# Reshaping a minibinder for an Lrp/AsnC ligand binding domain

The starting design is an 87-residue helical minibinder that lays its first and fourth helices across the strands and adjoining loops of its target, an Lrp/AsnC ligand binding domain-containing protein from unclassified Theionarchaea.

Target: MTANFVIPQDVQRFFVLVDVEPGQEDAVMERLTQFPETKEIHLIAGKHDILLCIDIEKKILEESLEKGLKFIKGKIRPLSGVRDTDTLTVGKTFIRKAP

Starting design: MSEFLRMQVRNVLAFLDALERKMRDDPEGASLIRRAKAILRELEEDPGEEARRRIIRRLERLLEEAQDQRAIAALISSIIEMIAESS

This is the structural model for those sequences.
């Protein structure tokens, strides 16, 4: 079965490695799936890390990059159980945002 | 290879390194990530236009194998688009 993974033209995609406190994985997963920005999510074996794909509405590239990084910093990183994040921005500018 | 593409490939490789290290207990996922890394490293060594087309085809085949790992598949697809846009 083939799924369509092409990035829509009107979004900016980010991949986020989410480092989770042991034992908090299910709670963090539940919260992350509630965000409308979440496109794909995968709990990595060992249950301490999540690979998250989010899409942020793109009207102007610089604004969408800022919105995405602010969303990660303001909505994801403060979640109970999240220890850290590591971000890869997709598209014309690939930015790896370190902690 | 342009400096911009080289930098993009380097950033992706670093992210895949971090991801692979976290997947020690997920051999199927780790294998997909390792194979994606190996393909991308060939592009660093031979950045010509013909090599880029070959690399895209190999990543497309890897993407087909990754369909059950949806987030990894999305990542591979995004890498393919990055390489295609640099042409």
């Amino acid at each position: 079965m083939t799924a369509n993974f092409v990035i829509p033209q009107d979004v900016q995609r980010f991949f986020v490695l989410v480092d989770v406190e042991p034992g908090q994985e299910d709670a963090v997963m539940e919260r992350l799936t509630q965000f409308p920005e979440t496109k794909e999510i995968h709990l990595i074996a060992g249950k301490h890390d999540i690979l998250l794909c989010i899409d942020i509405e793109k009207k102007i590239l610089e604004e969408s990059l800022e919105k995405g990084l602010k969303f990660i910093k303001g909505k994801i990183r403060p979640l109970s159980g999240v220890r850290d994040t590591d971000t890869l921005t997709v598209g014309k500018t690939f930015i790896r945002k370190a902690p | 290879m342009s400096e911009f593409l080289r930098m993009q490939v380097r950033n992706v490789l670093a992210f895949l390194d971090a991801l692979e290290r976290k997947m020690r207990d997920d051999p199927e996922g780790a294998s997909l990530i390792r194979r994606a890394k190996a393909i991308l490293r060939e592009l660093e060594e031979d950045p010509g236009e013909e090599a880029r087309r070959r690399i895209i085809r190999r990543l497309e085949r890897l993407l087909e194998e990754a369909q059950d790992q949806r987030a990894i598949a999305a990542l591979i697809s995004s890498i393919i688009e990055m390489i295609a846009e640099s042409s």

On helix 1, binder F15 and L19 cover target L17 and L51, while binder K22 pairs with target D49. Helix 4 meets target F5, I7, F15 and E40.

All structures and binding outcomes here are computed, reflecting modelled interface quality without experimental support. Each mutant is compared with the parent sequence, the best design so far, and its substitutions are kept only where stated.

## Mutant 1

What do K22H and I72W do, given that K22 contacts target L17, I44 and D49, while I72 grazes target L51?

Prediction: They are expected to reduce affinity sharply. No reliable pose emerges. Mostly neutral histidine may lose the salt bridge, though tryptophan's bulk could also contribute.

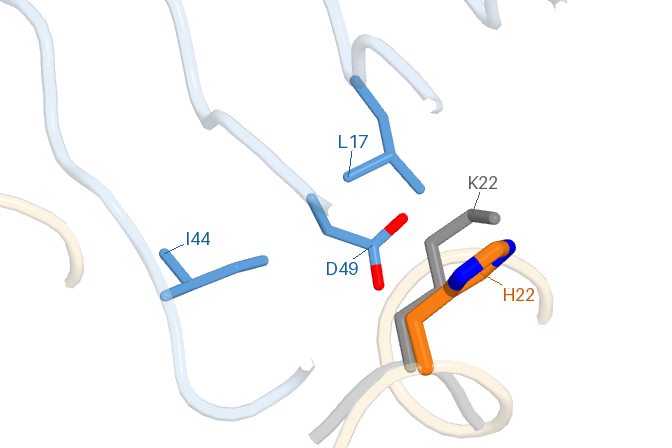
K22H beside target L17, I44 and D49, with the old side chain gray, the new orange and target residues blue. Dashes in these pictures mark polar contacts in a single prediction; a bond that most other predictions lack is treated as absent in the text.

## Mutant 2

R70 on helix 4 rests against target F5 and forms a salt bridge with target E40. What follows from R70I?

Prediction: Affinity is expected to fall steeply. The binder finds no convincing placement, probably because isoleucine lacks arginine's reach and charge.

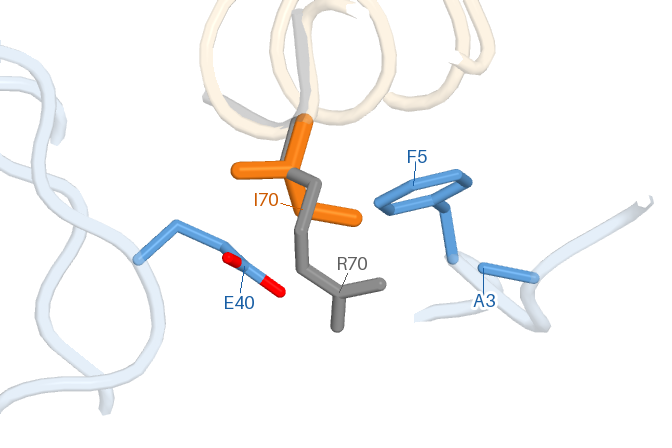
R70I overlaid on the parent pose, near target F5 and E40.

## Mutant 3

How does S77V fare, replacing a helix 4 serine that hydrogen-bonds to the backbone of target F5?

Prediction: Expected affinity is about the same. Valine makes no lasting contact, and binder E81 loses its hydrogen bond to target I7, suggesting both bonds are dispensable here.

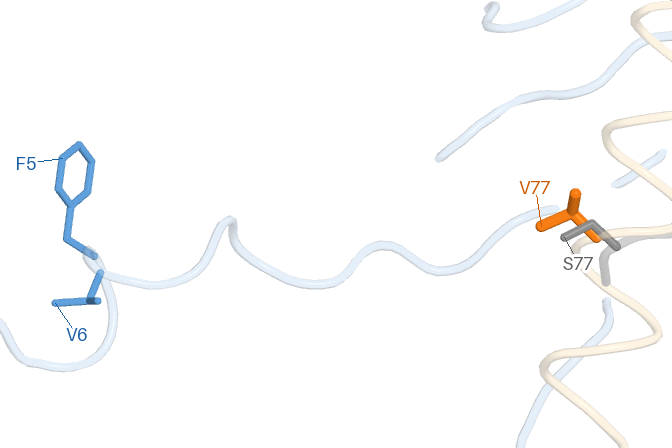
S77V beside target F5 and V6.

## Mutant 4

What does D25W do to a loop position that touches target A45?

Prediction: It is expected to leave affinity essentially unchanged. Tryptophan reaches target A45 and G46, small residues that perhaps offer little surface to bury.

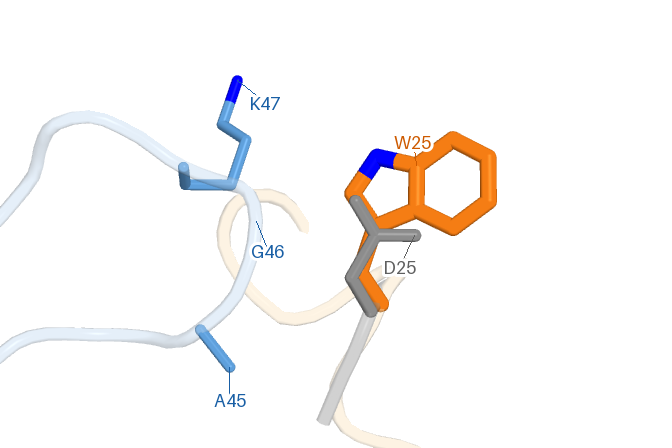
D25W beside target A45, G46 and K47.

## Mutant 5

R70 engages target F5 and E40, and neighbouring A71 touches target L51. What happens with R70W and A71P?

Prediction: The pair is expected to reduce affinity. The binder shifts: both new residues meet target H42, and proline also meets target I44 and L51. Losing the salt bridge and packing on target F5 may be responsible, as may proline's backbone constraints.

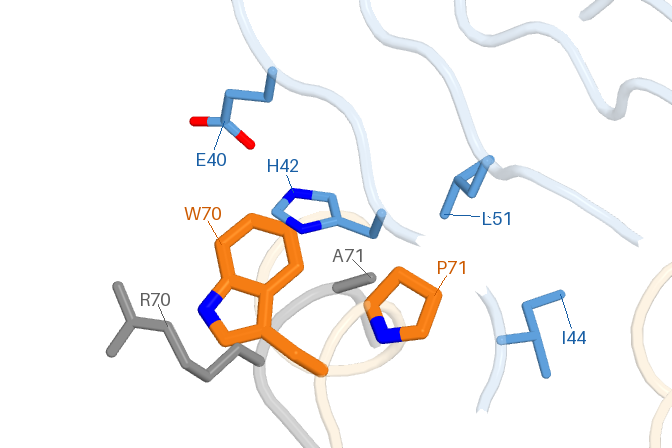
R70W and A71P near target E40, H42, I44 and L51, with the old binder overlaid on the new pose.

## Mutant 6

What about Q67L, where helix 3 brushes target M1, T2 and F5, together with R70L at the bridge to target E40?

Prediction: A large reduction in affinity is expected, with no dependable pose. As with isoleucine, removing the charge at position 70 is a plausible cause, although Q67L is not tested separately.

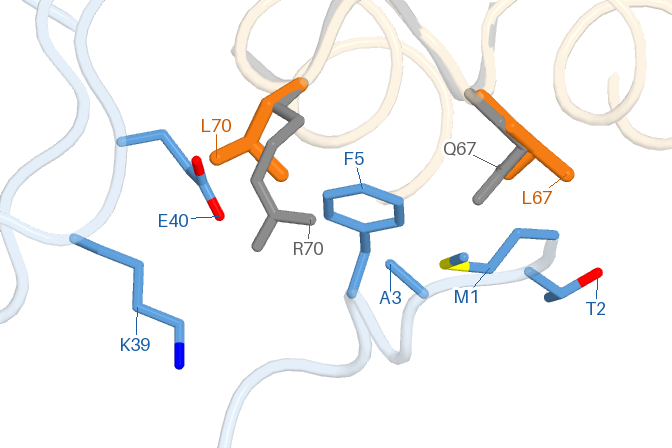
Q67L and R70L overlaid on the parent pose, near target M1, T2, F5 and E40.

## Mutant 7

A18 lightly contacts target L17 and D86, while L75 leans on target F15. How do A18Y and L75A fare?

Prediction: They are expected to reduce affinity greatly. Docking becomes uncertain. Tyrosine may crowd helix 1 against the target, or alanine may leave a gap beside helix 4.

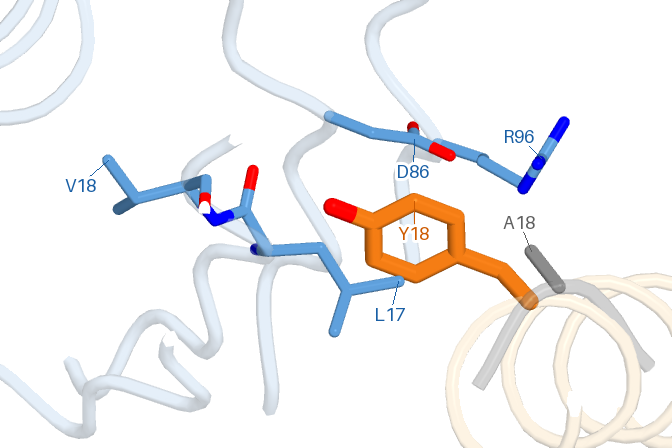
A18Y overlaid on the parent pose, near target L17 and D86.

## Mutant 8

What does E85R do at the end of helix 4, where glutamate skims target G91 and K92?

Prediction: This substitution is expected to reduce affinity. Arginine lies against target K92, where like charges probably repel. The salt bridge to target E40 and hydrogen bond to target I7 also disappear.

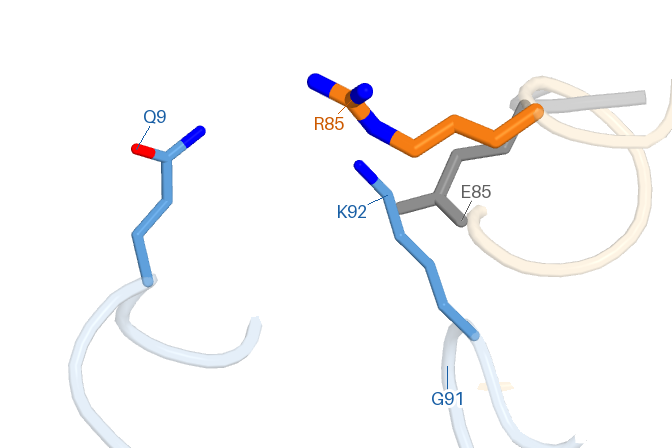
E85R beside target Q9, G91 and K92.

## Mutant 9

How does K22P affect the helix 1 site that engages target L17, I44 and D49?

Prediction: Expected affinity drops sharply, and no trustworthy pose remains. Proline cannot form the salt bridge and may also distort the helix.

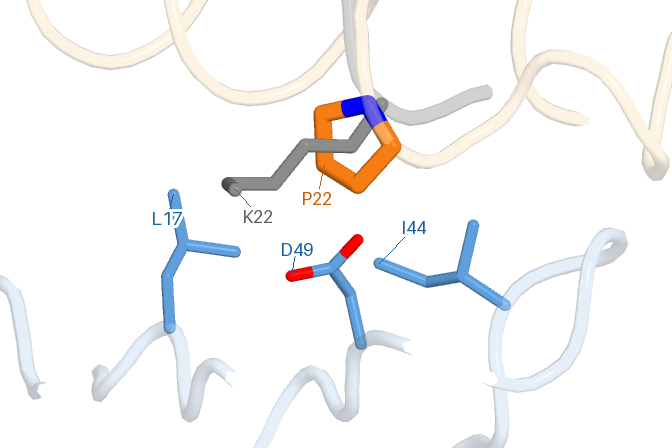
K22P overlaid on the parent pose, near target L17, I44 and D49.

## Mutant 10

L19 nestles against target L17 and L51. What comes of exchanging it for its isomer in L19I?

Prediction: The swap is expected to reduce affinity severely. Without a settled pose, contacts cannot explain why, but branching nearer the backbone may suit this helical site poorly.

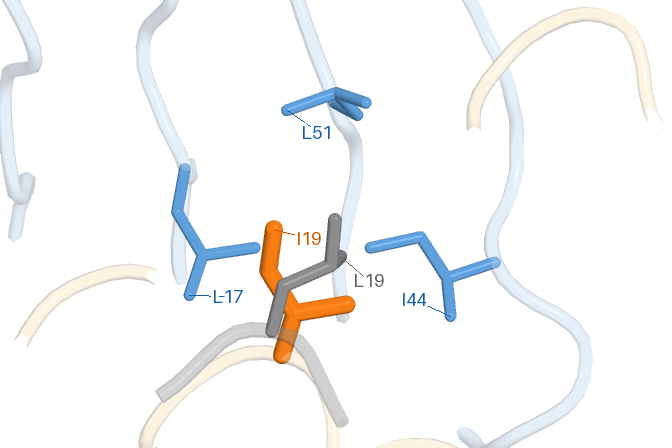
L19I beside target L17, I44 and L51.

## Mutant 11

Loop residue M23 grazes target I44, and E81 hydrogen-bonds to the backbone of target I7. What do M23L and E81Q bring?

Prediction: They are expected to enhance affinity, and both enter the parent sequence. Leucine settles against target I44, while glutamine keeps the hydrogen bond. Binder M7 and D25 gain contacts with target I95 and G46, respectively. Closer packing or avoiding a partly buried charge could explain the gain.

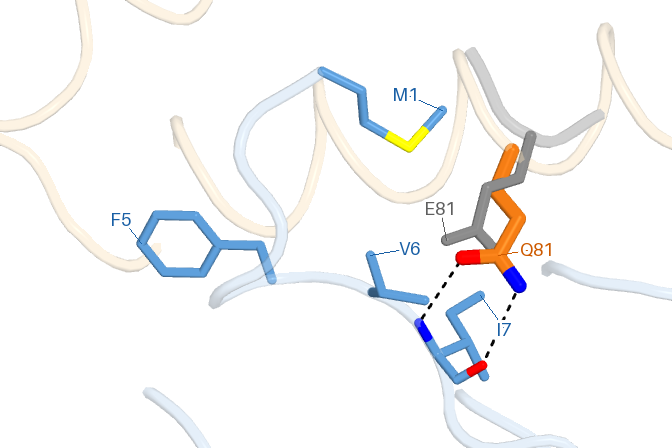
E81Q beside target F5, V6 and I7.

## Mutant 12

What follows from V12W and F15L, when V12 touches target L88 and binder F15 spans target F15, L17, L51, T87 and L88?

Prediction: Much weaker binding is expected, and the binder cannot be placed reliably. Leucine may underfill the hydrophobic patch, while tryptophan may overfill valine's space.

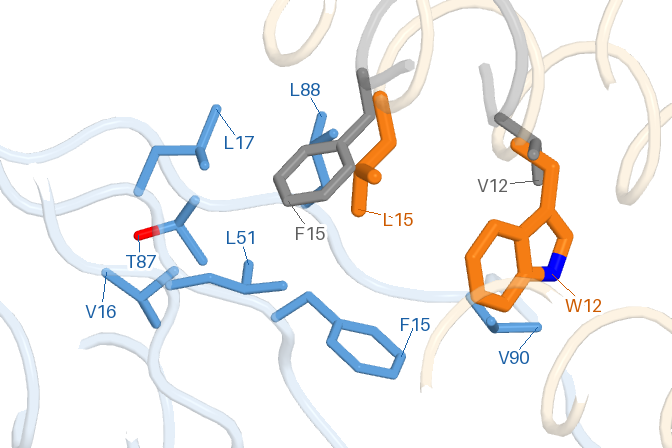
V12W and F15L near target F15, L17, L51 and L88.

## Mutant 13

K22 contacts target L17 and D49, and A73 touches target F5. How do K22R and A73V compare?

Prediction: Affinity is expected to hold roughly steady. Arginine preserves the packing and salt bridge, while valine makes no persistent contact. A long, positive side chain appears to be what position 22 needs.

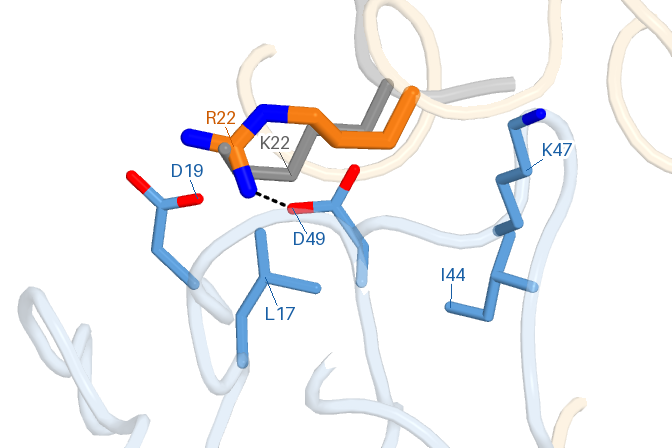
K22R beside target L17 and D49.

## Mutant 14

What do A18K and A74L do, where A18 scarcely reaches target L17 and D86, and A74 meets target F5 and F15?

Prediction: The pair is expected to enhance affinity and is carried forward. Lysine forms a salt bridge with target D86, and leucine extends alanine's contacts to target E40 and C53. Either charge pairing or fuller packing may outweigh the contacts lost elsewhere.

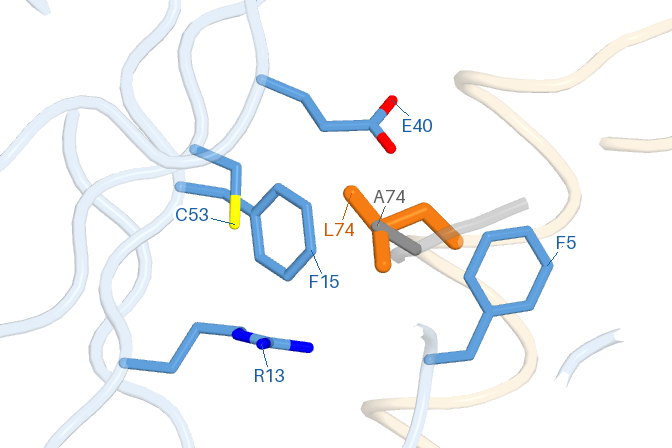
A74L among target F5, F15, E40 and C53.

## Mutant 15

Binder F15 covers the patch around target L17, L51 and L88, whereas E64 on helix 3 has no stable target contact. What about F15Y with E64K?

Prediction: Together they are expected to reduce affinity drastically. No credible pose results. Burying tyrosine's hydroxyl among nonpolar residues may be costly, though E64K could contribute.

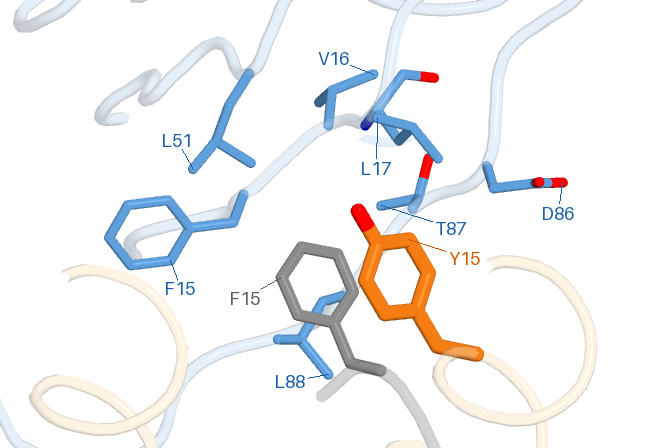
F15Y near target F15, L17, L51 and L88.

## Mutant 16

How do L75I and Q81S fare, given that L75 touches target F15 and Q81 hydrogen-bonds to target I7?

Prediction: Reduced affinity is expected. Isoleucine contacts target F15 and L51. Serine still touches target I7 but loses the hydrogen bond, so its shorter reach is a possible cause.

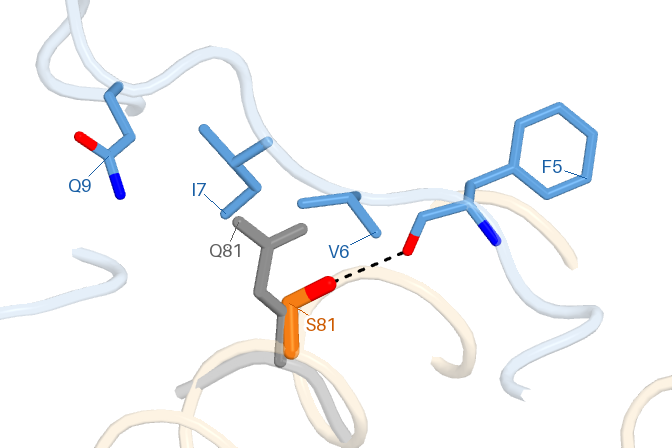
Q81S beside target I7 and Q9.

## Mutant 17

K22 lies on target L17 and pairs with target D49, while D25 touches target G46. What happens with K22F and D25L?

Prediction: They are expected to reduce affinity strongly. Phenylalanine contacts target L17, I44 and D49, leucine stays against target G46, and binder F4 leaves target F94. Packing apparently cannot replace the salt bridge.

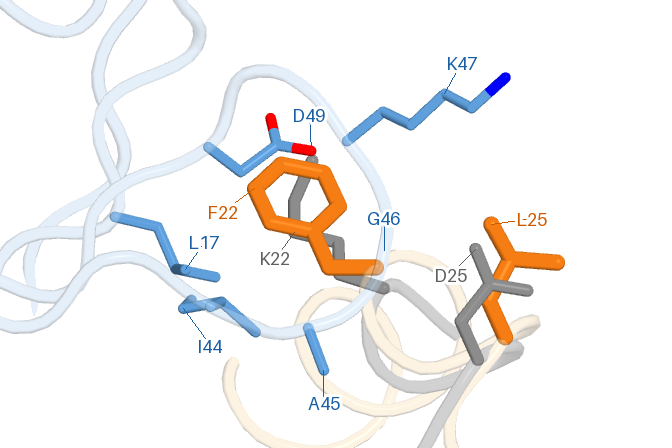
K22F and D25L near target L17, I44, G46 and D49.

## Mutant 18

What does M1S do at the binder's N-terminus, which has no lasting contact with the target?

Prediction: It is expected to enhance affinity and joins the parent sequence. Serine makes no lasting contact either, so the contacts leave this gain unexplained.

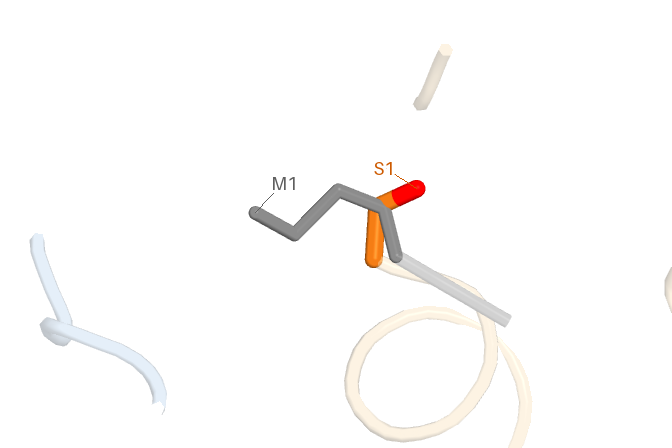
M1S, with no target residue close enough to show.

## Mutant 19

What does L75I do alone, at the helix 4 contact with target F15?

Prediction: Little change in affinity is expected. Isoleucine again touches target F15 and L51, which points to Q81S as the likelier liability in mutant 16.

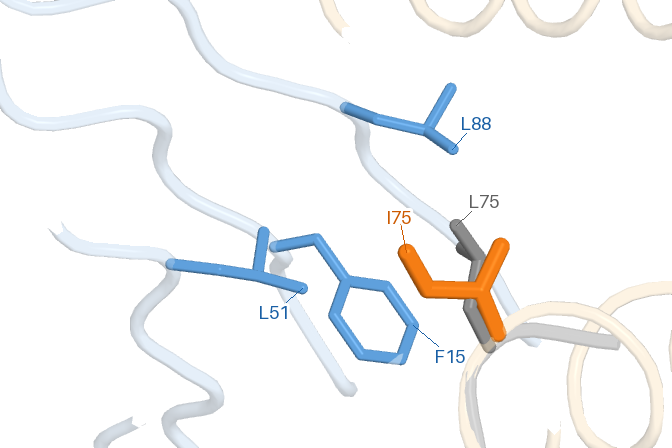
L75I beside target F15, L51 and L88.

## What does this target want from a binder?

The best design is mutant 18, combining M1S, A18K, M23L, A74L and E81Q. Its interface is confidently modelled, and its predicted binding is far better than the starting design's.

Final design: SSEFLRMQVRNVLAFLDKLERKLRDDPEGASLIRRAKAILRELEEDPGEEARRRIIRRLERLLEEAQDQRAIALLISSIIQMIAESS

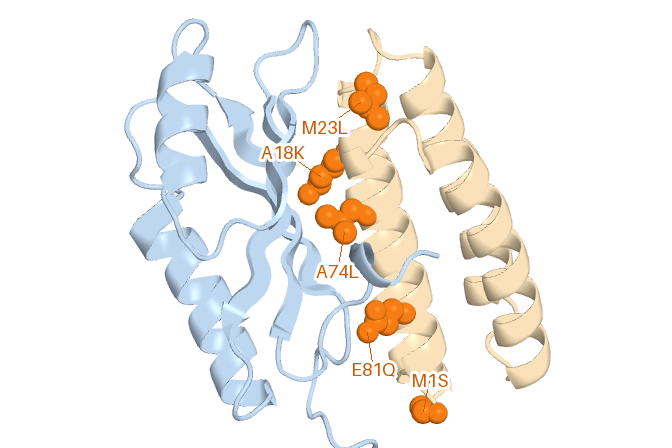
The final complex, with the target pale blue, the binder pale orange and altered side chains as orange spheres.

The predictions favor a hydrophobic centre, with binder F15, L19, L74 and L75 covering target F5, F15, L17, L51 and L88. Around it, they favor long, positive side chains at binder positions 22 and 70, facing target D49 and E40, and a residue at 81 long enough to hydrogen-bond to the backbone of target I7. Binder K18 adds a bridge to target D86, although its benefit is seen only alongside L74, just as L23 is tested only with Q81.

Binder position 75 tolerates isoleucine, and 22 accepts arginine. The predictions argue against isoleucine at 19, uncharged residues at 22 or 70, arginine facing target K92 and, on the evidence of paired substitutions, replacing binder F15 or putting proline in the contacting helices.